The target is a bacterial mRNA interferase.

Target sequence: MPLRGEVWTVNLNPTQGHEQAKERPCVVLSNDVMNTRMGLSIVVPLTGTPHYLKSGRLSPALVAIFAPEGGCTKDSYAMAYQVRTVDHSRFRTQLGKLSRGTLEKIVYSVKQIIE

Starting minibinder sequence: SAREKRFRKFEEFILKMLLGDKYKNMKFKDDKEMEYLAVAIILEQDDKTMEEFFDKFDKLIDKQ

Every structure and binding outcome here is computed, not measured.

Q: What happens when the binder takes L to Y at position 37, L to E at 43, Q to S at 45 and D to G at 58?

A: By the model, the variant is far less likely to bind, so the starting design remains the parent. No reliable pose emerges. In the parent, L43 rests against the target's L29 and I42, Q45 makes a backbone hydrogen bond with target N31, and D58 pairs with target R37. Burying a charge at 43 is a plausible cost, though no mutation is isolated.

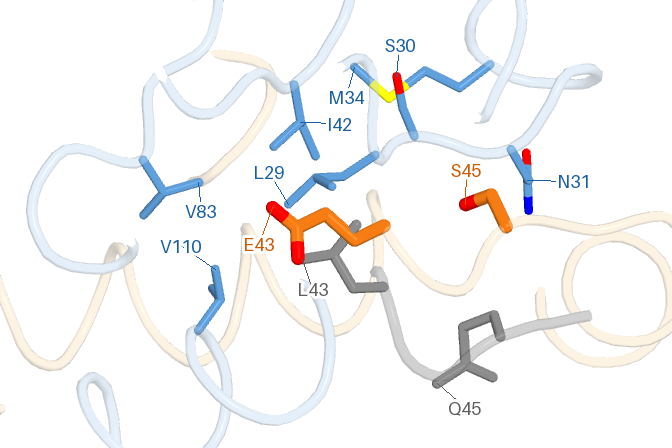
L to E at 43 and Q to S at 45 are overlaid on the parent's pose near target L29, N31 and I42, with old side chains gray, new ones orange and target residues blue. Here and below, any dashes link polar atoms that lie close in one sampled model; the text goes by what most predictions agree on, which may be fewer bonds.

Q: How does the parent respond to V to W at position 39 with F to E at 54?

A: Predicted binding becomes far less likely, and the pair is dropped. The model cannot place this variant with confidence. Tryptophan may crowd target I42, which V39 touches, while glutamate puts a charge where F54 covers the largely greasy patch of target V33, M34, R37 and M38.

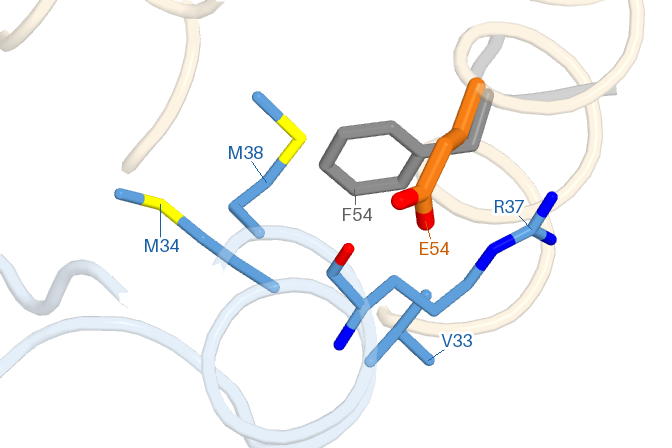
F to E at 54 is overlaid on the parent's pose beside target V33, M34, R37 and M38.

Q: What about R to K at position 6, Y to L at 36, E to K at 44 and D to G at 58?

A: This set is less likely to bind, by the model, and the parent stays. Position 6 loses target M38, and position 58 loses its salt bridge to target R37. L36 touches target I113 where tyrosine touched I114, and K44 keeps contact with target K111. The lost contacts could outweigh a new one between binder L37 and target I114.

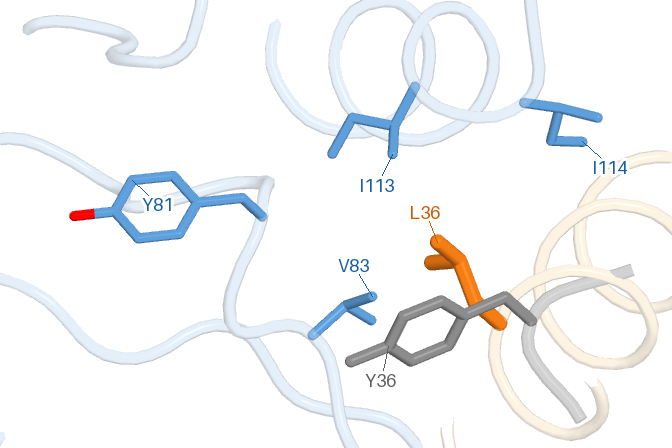
Y to L at 36 is shown with target Y81, V83, I113 and I114.

Q: Suppose the step is F to A at position 7, Y to F at 36, L to D at 43 and E to S at 44?

A: The model finds binding far less likely, and nothing is kept. There is no dependable pose to inspect. Alanine removes the ring that lies against target M34, M38, L40 and T85, and aspartate brings a charge to the hydrophobic site at 43. Either could be costly.

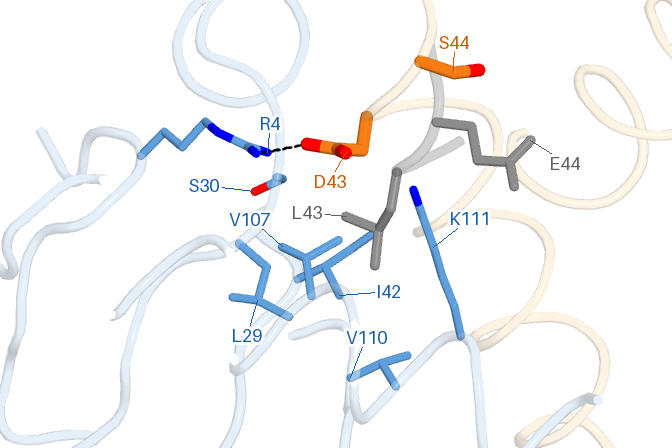
L to D at 43 and E to S at 44 are shown with target L29, I42 and K111.

Q: What does F to L at position 54 do alone?

A: It makes the design more likely to bind, by the model, and this becomes the parent. In the binder's fourth helix, L54 keeps target V33, R37 and M38 but gives up M34, while F10 in the first helix now reaches target M38. A smaller hydrophobic side chain may let both helices settle around that methionine.

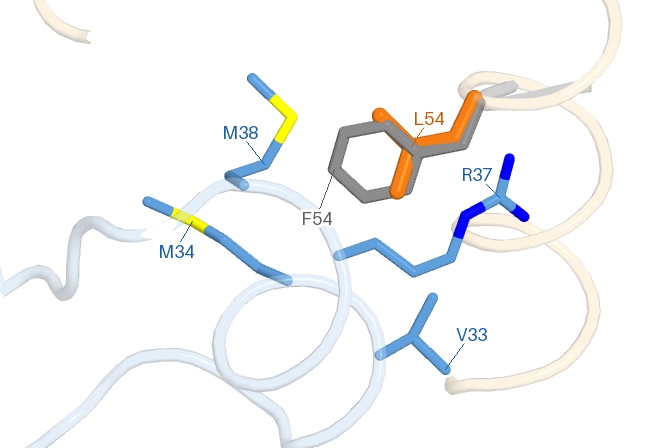
F to L at 54 is shown with target V33, M34, R37 and M38.

Q: And L to M at position 54?

A: The predicted chance of binding is about the same, so L54 stays. Methionine keeps leucine's partners and regains target M34. The site seems to accept either aliphatic side chain, and an added contact need not bring an advantage.

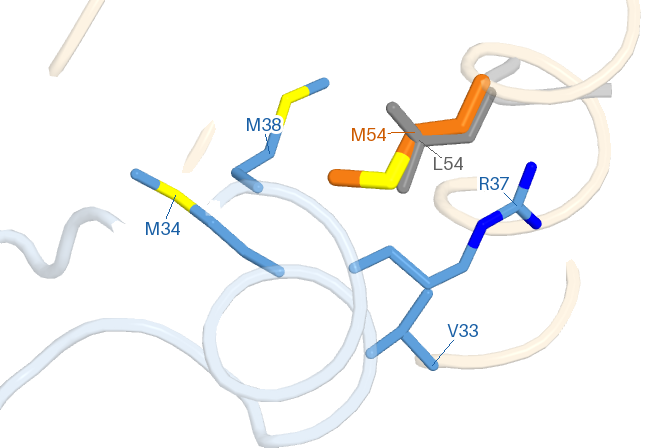
L to M at 54 is shown with target V33, M34, R37 and M38.

Q: What comes of V to S at position 39 with A to K at 40?

A: Together they make binding more likely in the model, and both carry forward. In the third helix, S39 still touches target I42. Where alanine met only target I114, K40 lies along K111 and I114 and hydrogen bonds to their backbones. Lysine suits this spot, with a greasy stem and an amine that can reach exposed carbonyls. That may explain the gain, though it is not tested alone.

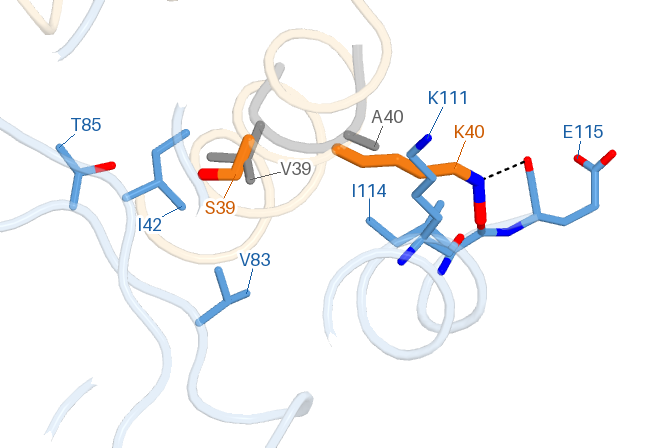
A to K at 40 and V to S at 39 are shown with target I42, K111 and I114.

Q: How does K to R at position 32 fare?

A: The model sees essentially no change in the likelihood of binding, and the parent keeps K32. Lysine has no lasting target contact, whereas arginine hydrogen bonds to the backbone of target V83. An exposed bond may do little more than replace one with water.

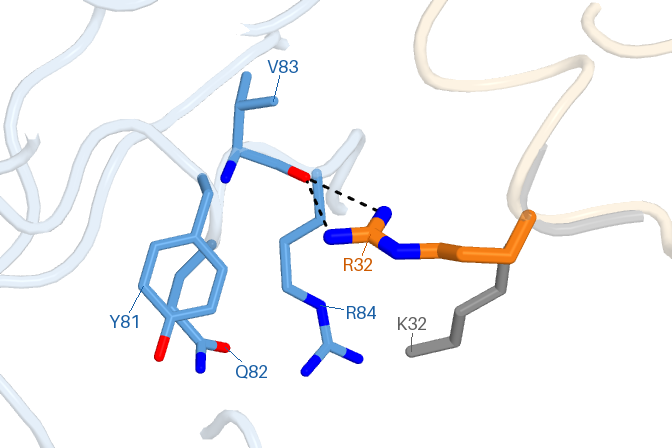
K to R at 32 is shown with target Y81, Q82, V83 and R84.

Q: What follows from F to I at position 7, F to M at 10, K to L at 40 and L to Y at 54?

A: This variant is far less likely to bind, by the model, and is set aside. Its pose is too uncertain to read. Positions 7, 10 and 54 all surround target M38 in the parent, and leucine at 40 cannot make lysine's side-chain hydrogen bonds. Staying broadly hydrophobic is evidently not enough.

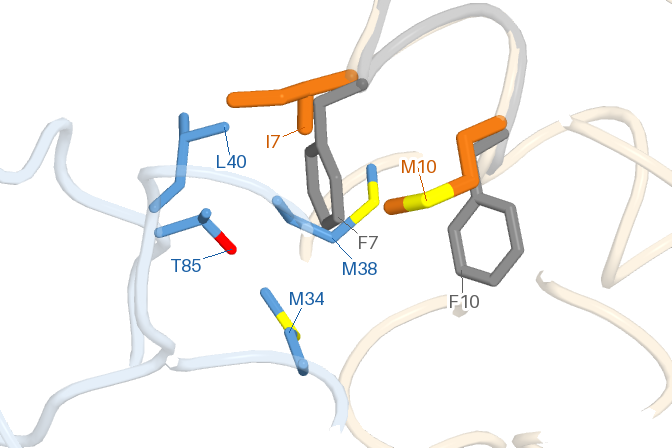
F to I at 7 and F to M at 10 are overlaid on the parent's pose near target M34, M38, L40 and T85.

Q: What if the binder takes E to A at position 11, Y to L at 36, S to I at 39 and D to E at 47?

A: Binding is predicted to be more likely, and all four enter the parent. D47 touched only target V33; the longer E47 also reaches N31 and hydrogen bonds to the backbone of D32, despite that residue's like charge. I39 offers target I42 a greasier partner than serine. L36 gives up tyrosine's hydrogen bond to the target Y81 backbone and only grazes V83 and I114, while position 11 has no stable contact before or after. Elsewhere, binder R3 gains a hydrogen bond to the target G39 backbone, and binder E4 no longer sits close to the like-charged target D87. The credit cannot be divided.

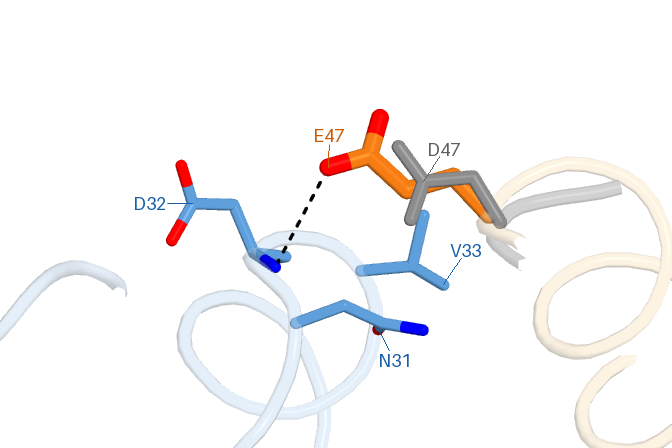
D to E at 47 is shown with target N31, D32 and V33.

Q: How about E to R at position 4, R to K at 6, F to R at 7 and E to S at 47?

A: The modelled likelihood of binding falls sharply, so the parent stands. R7 keeps target L40 and T85 but loses M34 and M38, suggesting that a charged chain replaces the ring poorly. S47 only brushes target N31 and V33, without the bond to D32. K6 bonds to the backbone of target M38 instead of R37, and position 4 loses its faint contact with target L40.

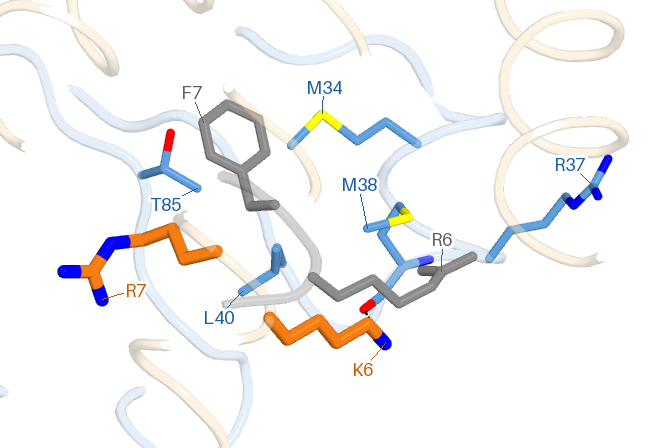
F to R at 7 and R to K at 6 are shown with target M34, R37, M38, L40 and T85.

Q: Where do R to Y at position 3, F to I at 10, L to Q at 37 and M to F at 50 lead?

A: They give a design far less likely to bind, by the model, and none is retained. Y3 touches target M38 and G39 but loses arginine's salt bridge to D87 and hydrogen bond to G39. I10 still meets target M38, F50 trades target N31 for M38, and Q37 bonds to the target E115 backbone. Binder Q45 also loses its bond to target N31. The new contacts apparently fail to compensate.

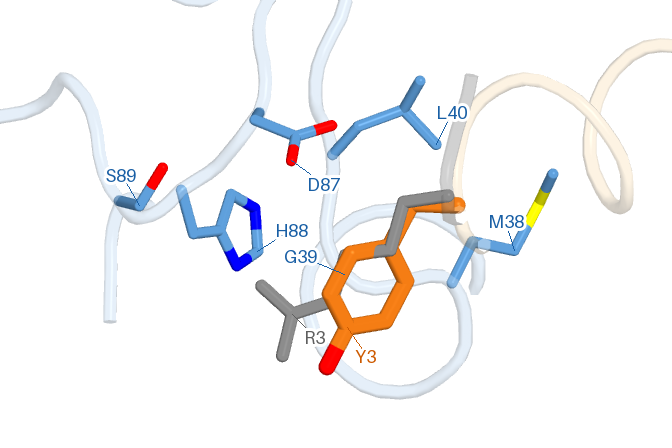
R to Y at 3 is shown with target M38, G39 and D87.

Q: What does F to I at position 10 do by itself?

A: It leaves the design far less likely to bind in the model, so F10 stays. Isoleucine still touches target M38, so the local contact does not explain the drop. Farther off, binder M50 loses target N31 and M34, K40 loses its packing against target K111, and E35 gains hydrogen bonds to target T85. The ring may help hold the binder's helices in position. This mutation could also account for much of the previous step's loss.

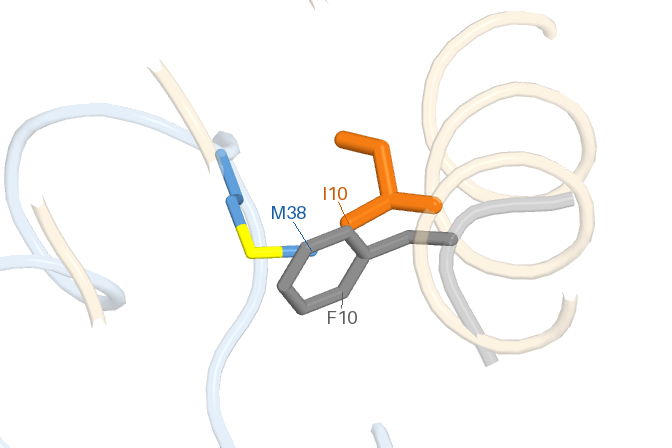
F to I at 10 is shown with target M38.

Q: What is the effect of L to Q at position 36, E to R at 44, D to M at 46 and E to D at 47?

A: By the model, binding is far less likely, and the parent is unchanged. R44 brings a positive charge close to target K111. The shorter D47 keeps target V33 but loses N31 and the bond to D32. Q36 touches target I114, and M46 loses aspartate's slight contact with target N31. Repulsion and reduced reach are both plausible causes.

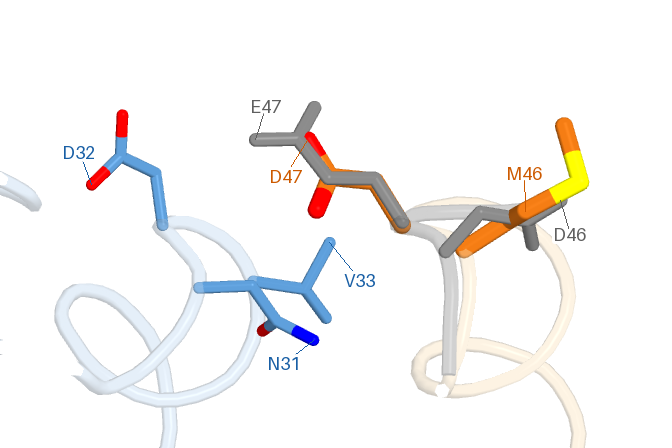
E to D at 47 and D to M at 46 are shown with target N31, D32 and V33.

Q: And E to S at position 44?

A: The design is about as likely to bind as before, by the model, and E44 is retained. Glutamate lies against target K111, while serine hydrogen bonds to it. A negative charge therefore seems unnecessary here.

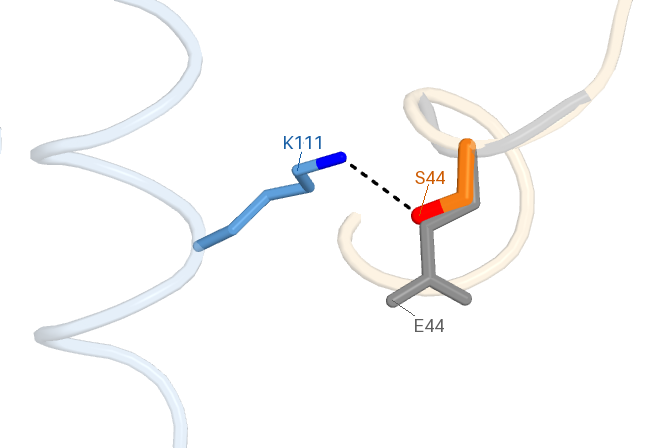
E to S at 44 is shown with target K111.

Q: What happens with K to M at position 40 and L to Y at 54?

A: The pair makes predicted binding far less likely and is discarded. M40 lies against target V110, K111 and I114 but loses the hydrogen bond to the I114 backbone. Y54 keeps target R37 and M38, yet binder Q45 and E47 lose their bonds to target N31 and D32. The missing amine or the bulkier ring could be responsible.

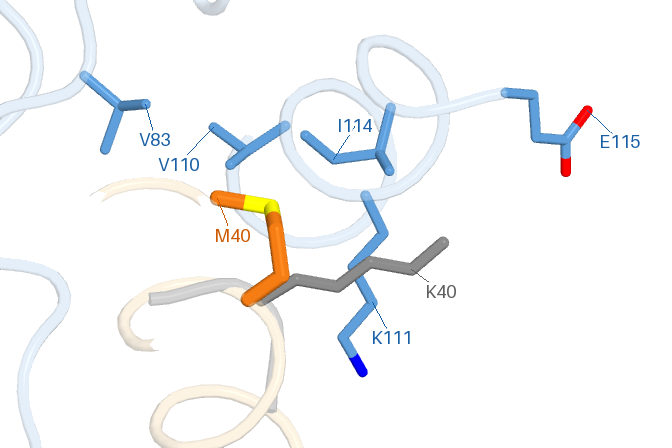
K to M at 40 is shown with target V110, K111 and I114.

Q: How do F to E at position 10, K to R at 40, D to N at 46 and E to M at 47 fare?

A: The model rates the variant far less likely to bind, and the parent holds. No trustworthy pose is found. Replacing F10 with a charge beside target M38 is a reasonable suspect, given that position's sensitivity, but the contacts of K40 and E47 are also at stake.

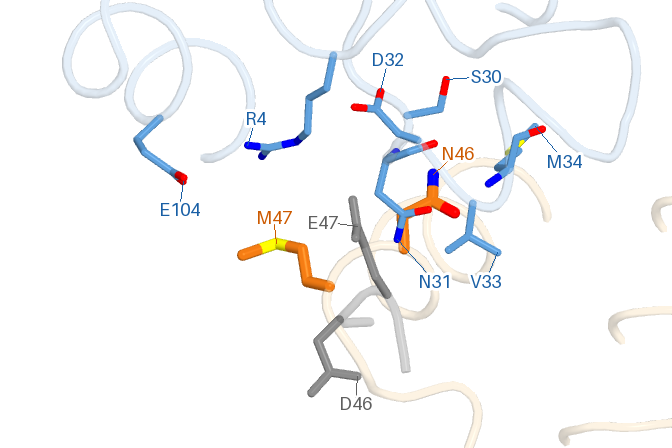
E to M at 47 and D to N at 46 are overlaid on the parent's pose near target N31, D32 and V33.

Q: What about D to E at position 58?

A: The computed likelihood of binding hardly moves, so D58 stays. Both acids form a salt bridge with target R37, whose long, flexible side chain can probably accommodate either length.

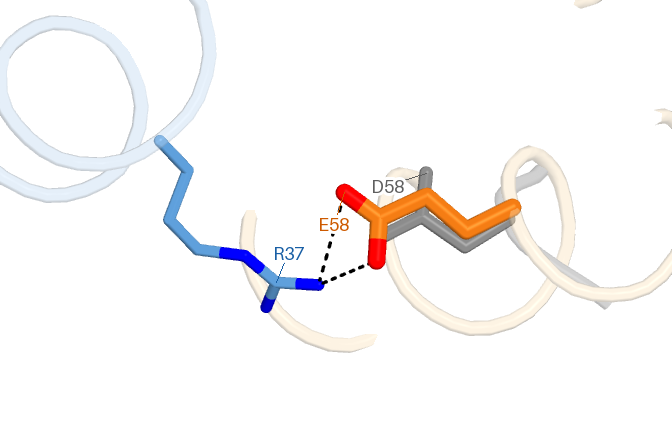
D to E at 58 is shown with target R37.

The best design is the parent formed at step 10, which differs from the start by A11, L36, I39, K40, E47 and L54. By the model, it is far more likely to bind than the starting design, and its interface is predicted with confidence.

Final sequence: SAREKRFRKFAEFILKMLLGDKYKNMKFKDDKEMELLAIKIILEQDEKTMEEFLDKFDKLIDKQ

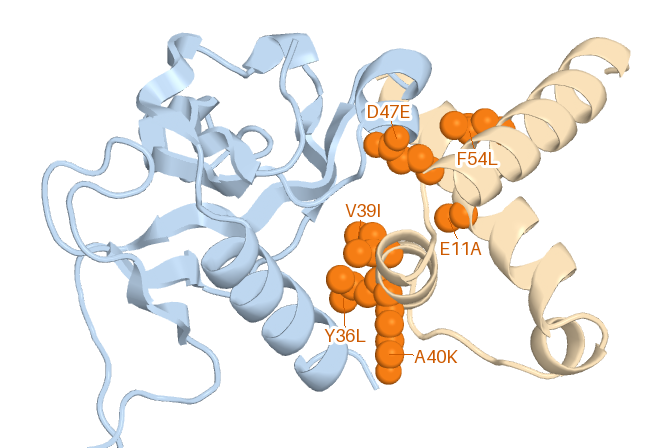
The final complex is shown with the target pale blue, the binder pale orange and the side chains that differ from the start as orange spheres.

The predictions favor hydrophobic cover for two parts of this target. Around target V33, M34, M38 and L40, the binder uses F7, F10, M50 and leucine or methionine at 54. Against target L29 and I42, it uses I39 and L43, along with its own I42. Single mutations support phenylalanine over isoleucine at 10 and leucine over phenylalanine at 54; most other preferences are inferred from combined changes.

Around these patches, the predictions favor polar groups with enough reach: binder R3 for target D87 and G39, K40 for the target I114 backbone, E47 for the target D32 backbone, and acids at 55 and 58 for target R37. Binder Q45 adds a backbone bond to target N31. There is latitude for K or R at 32, E or S at 44, and D or E at 58. The predictions argue against losing the ring at 10 and, less directly, against charges at 7, 43 or 54, a purely hydrophobic side chain at 40, tyrosine at 54, and a positive charge at 44 beside target K111.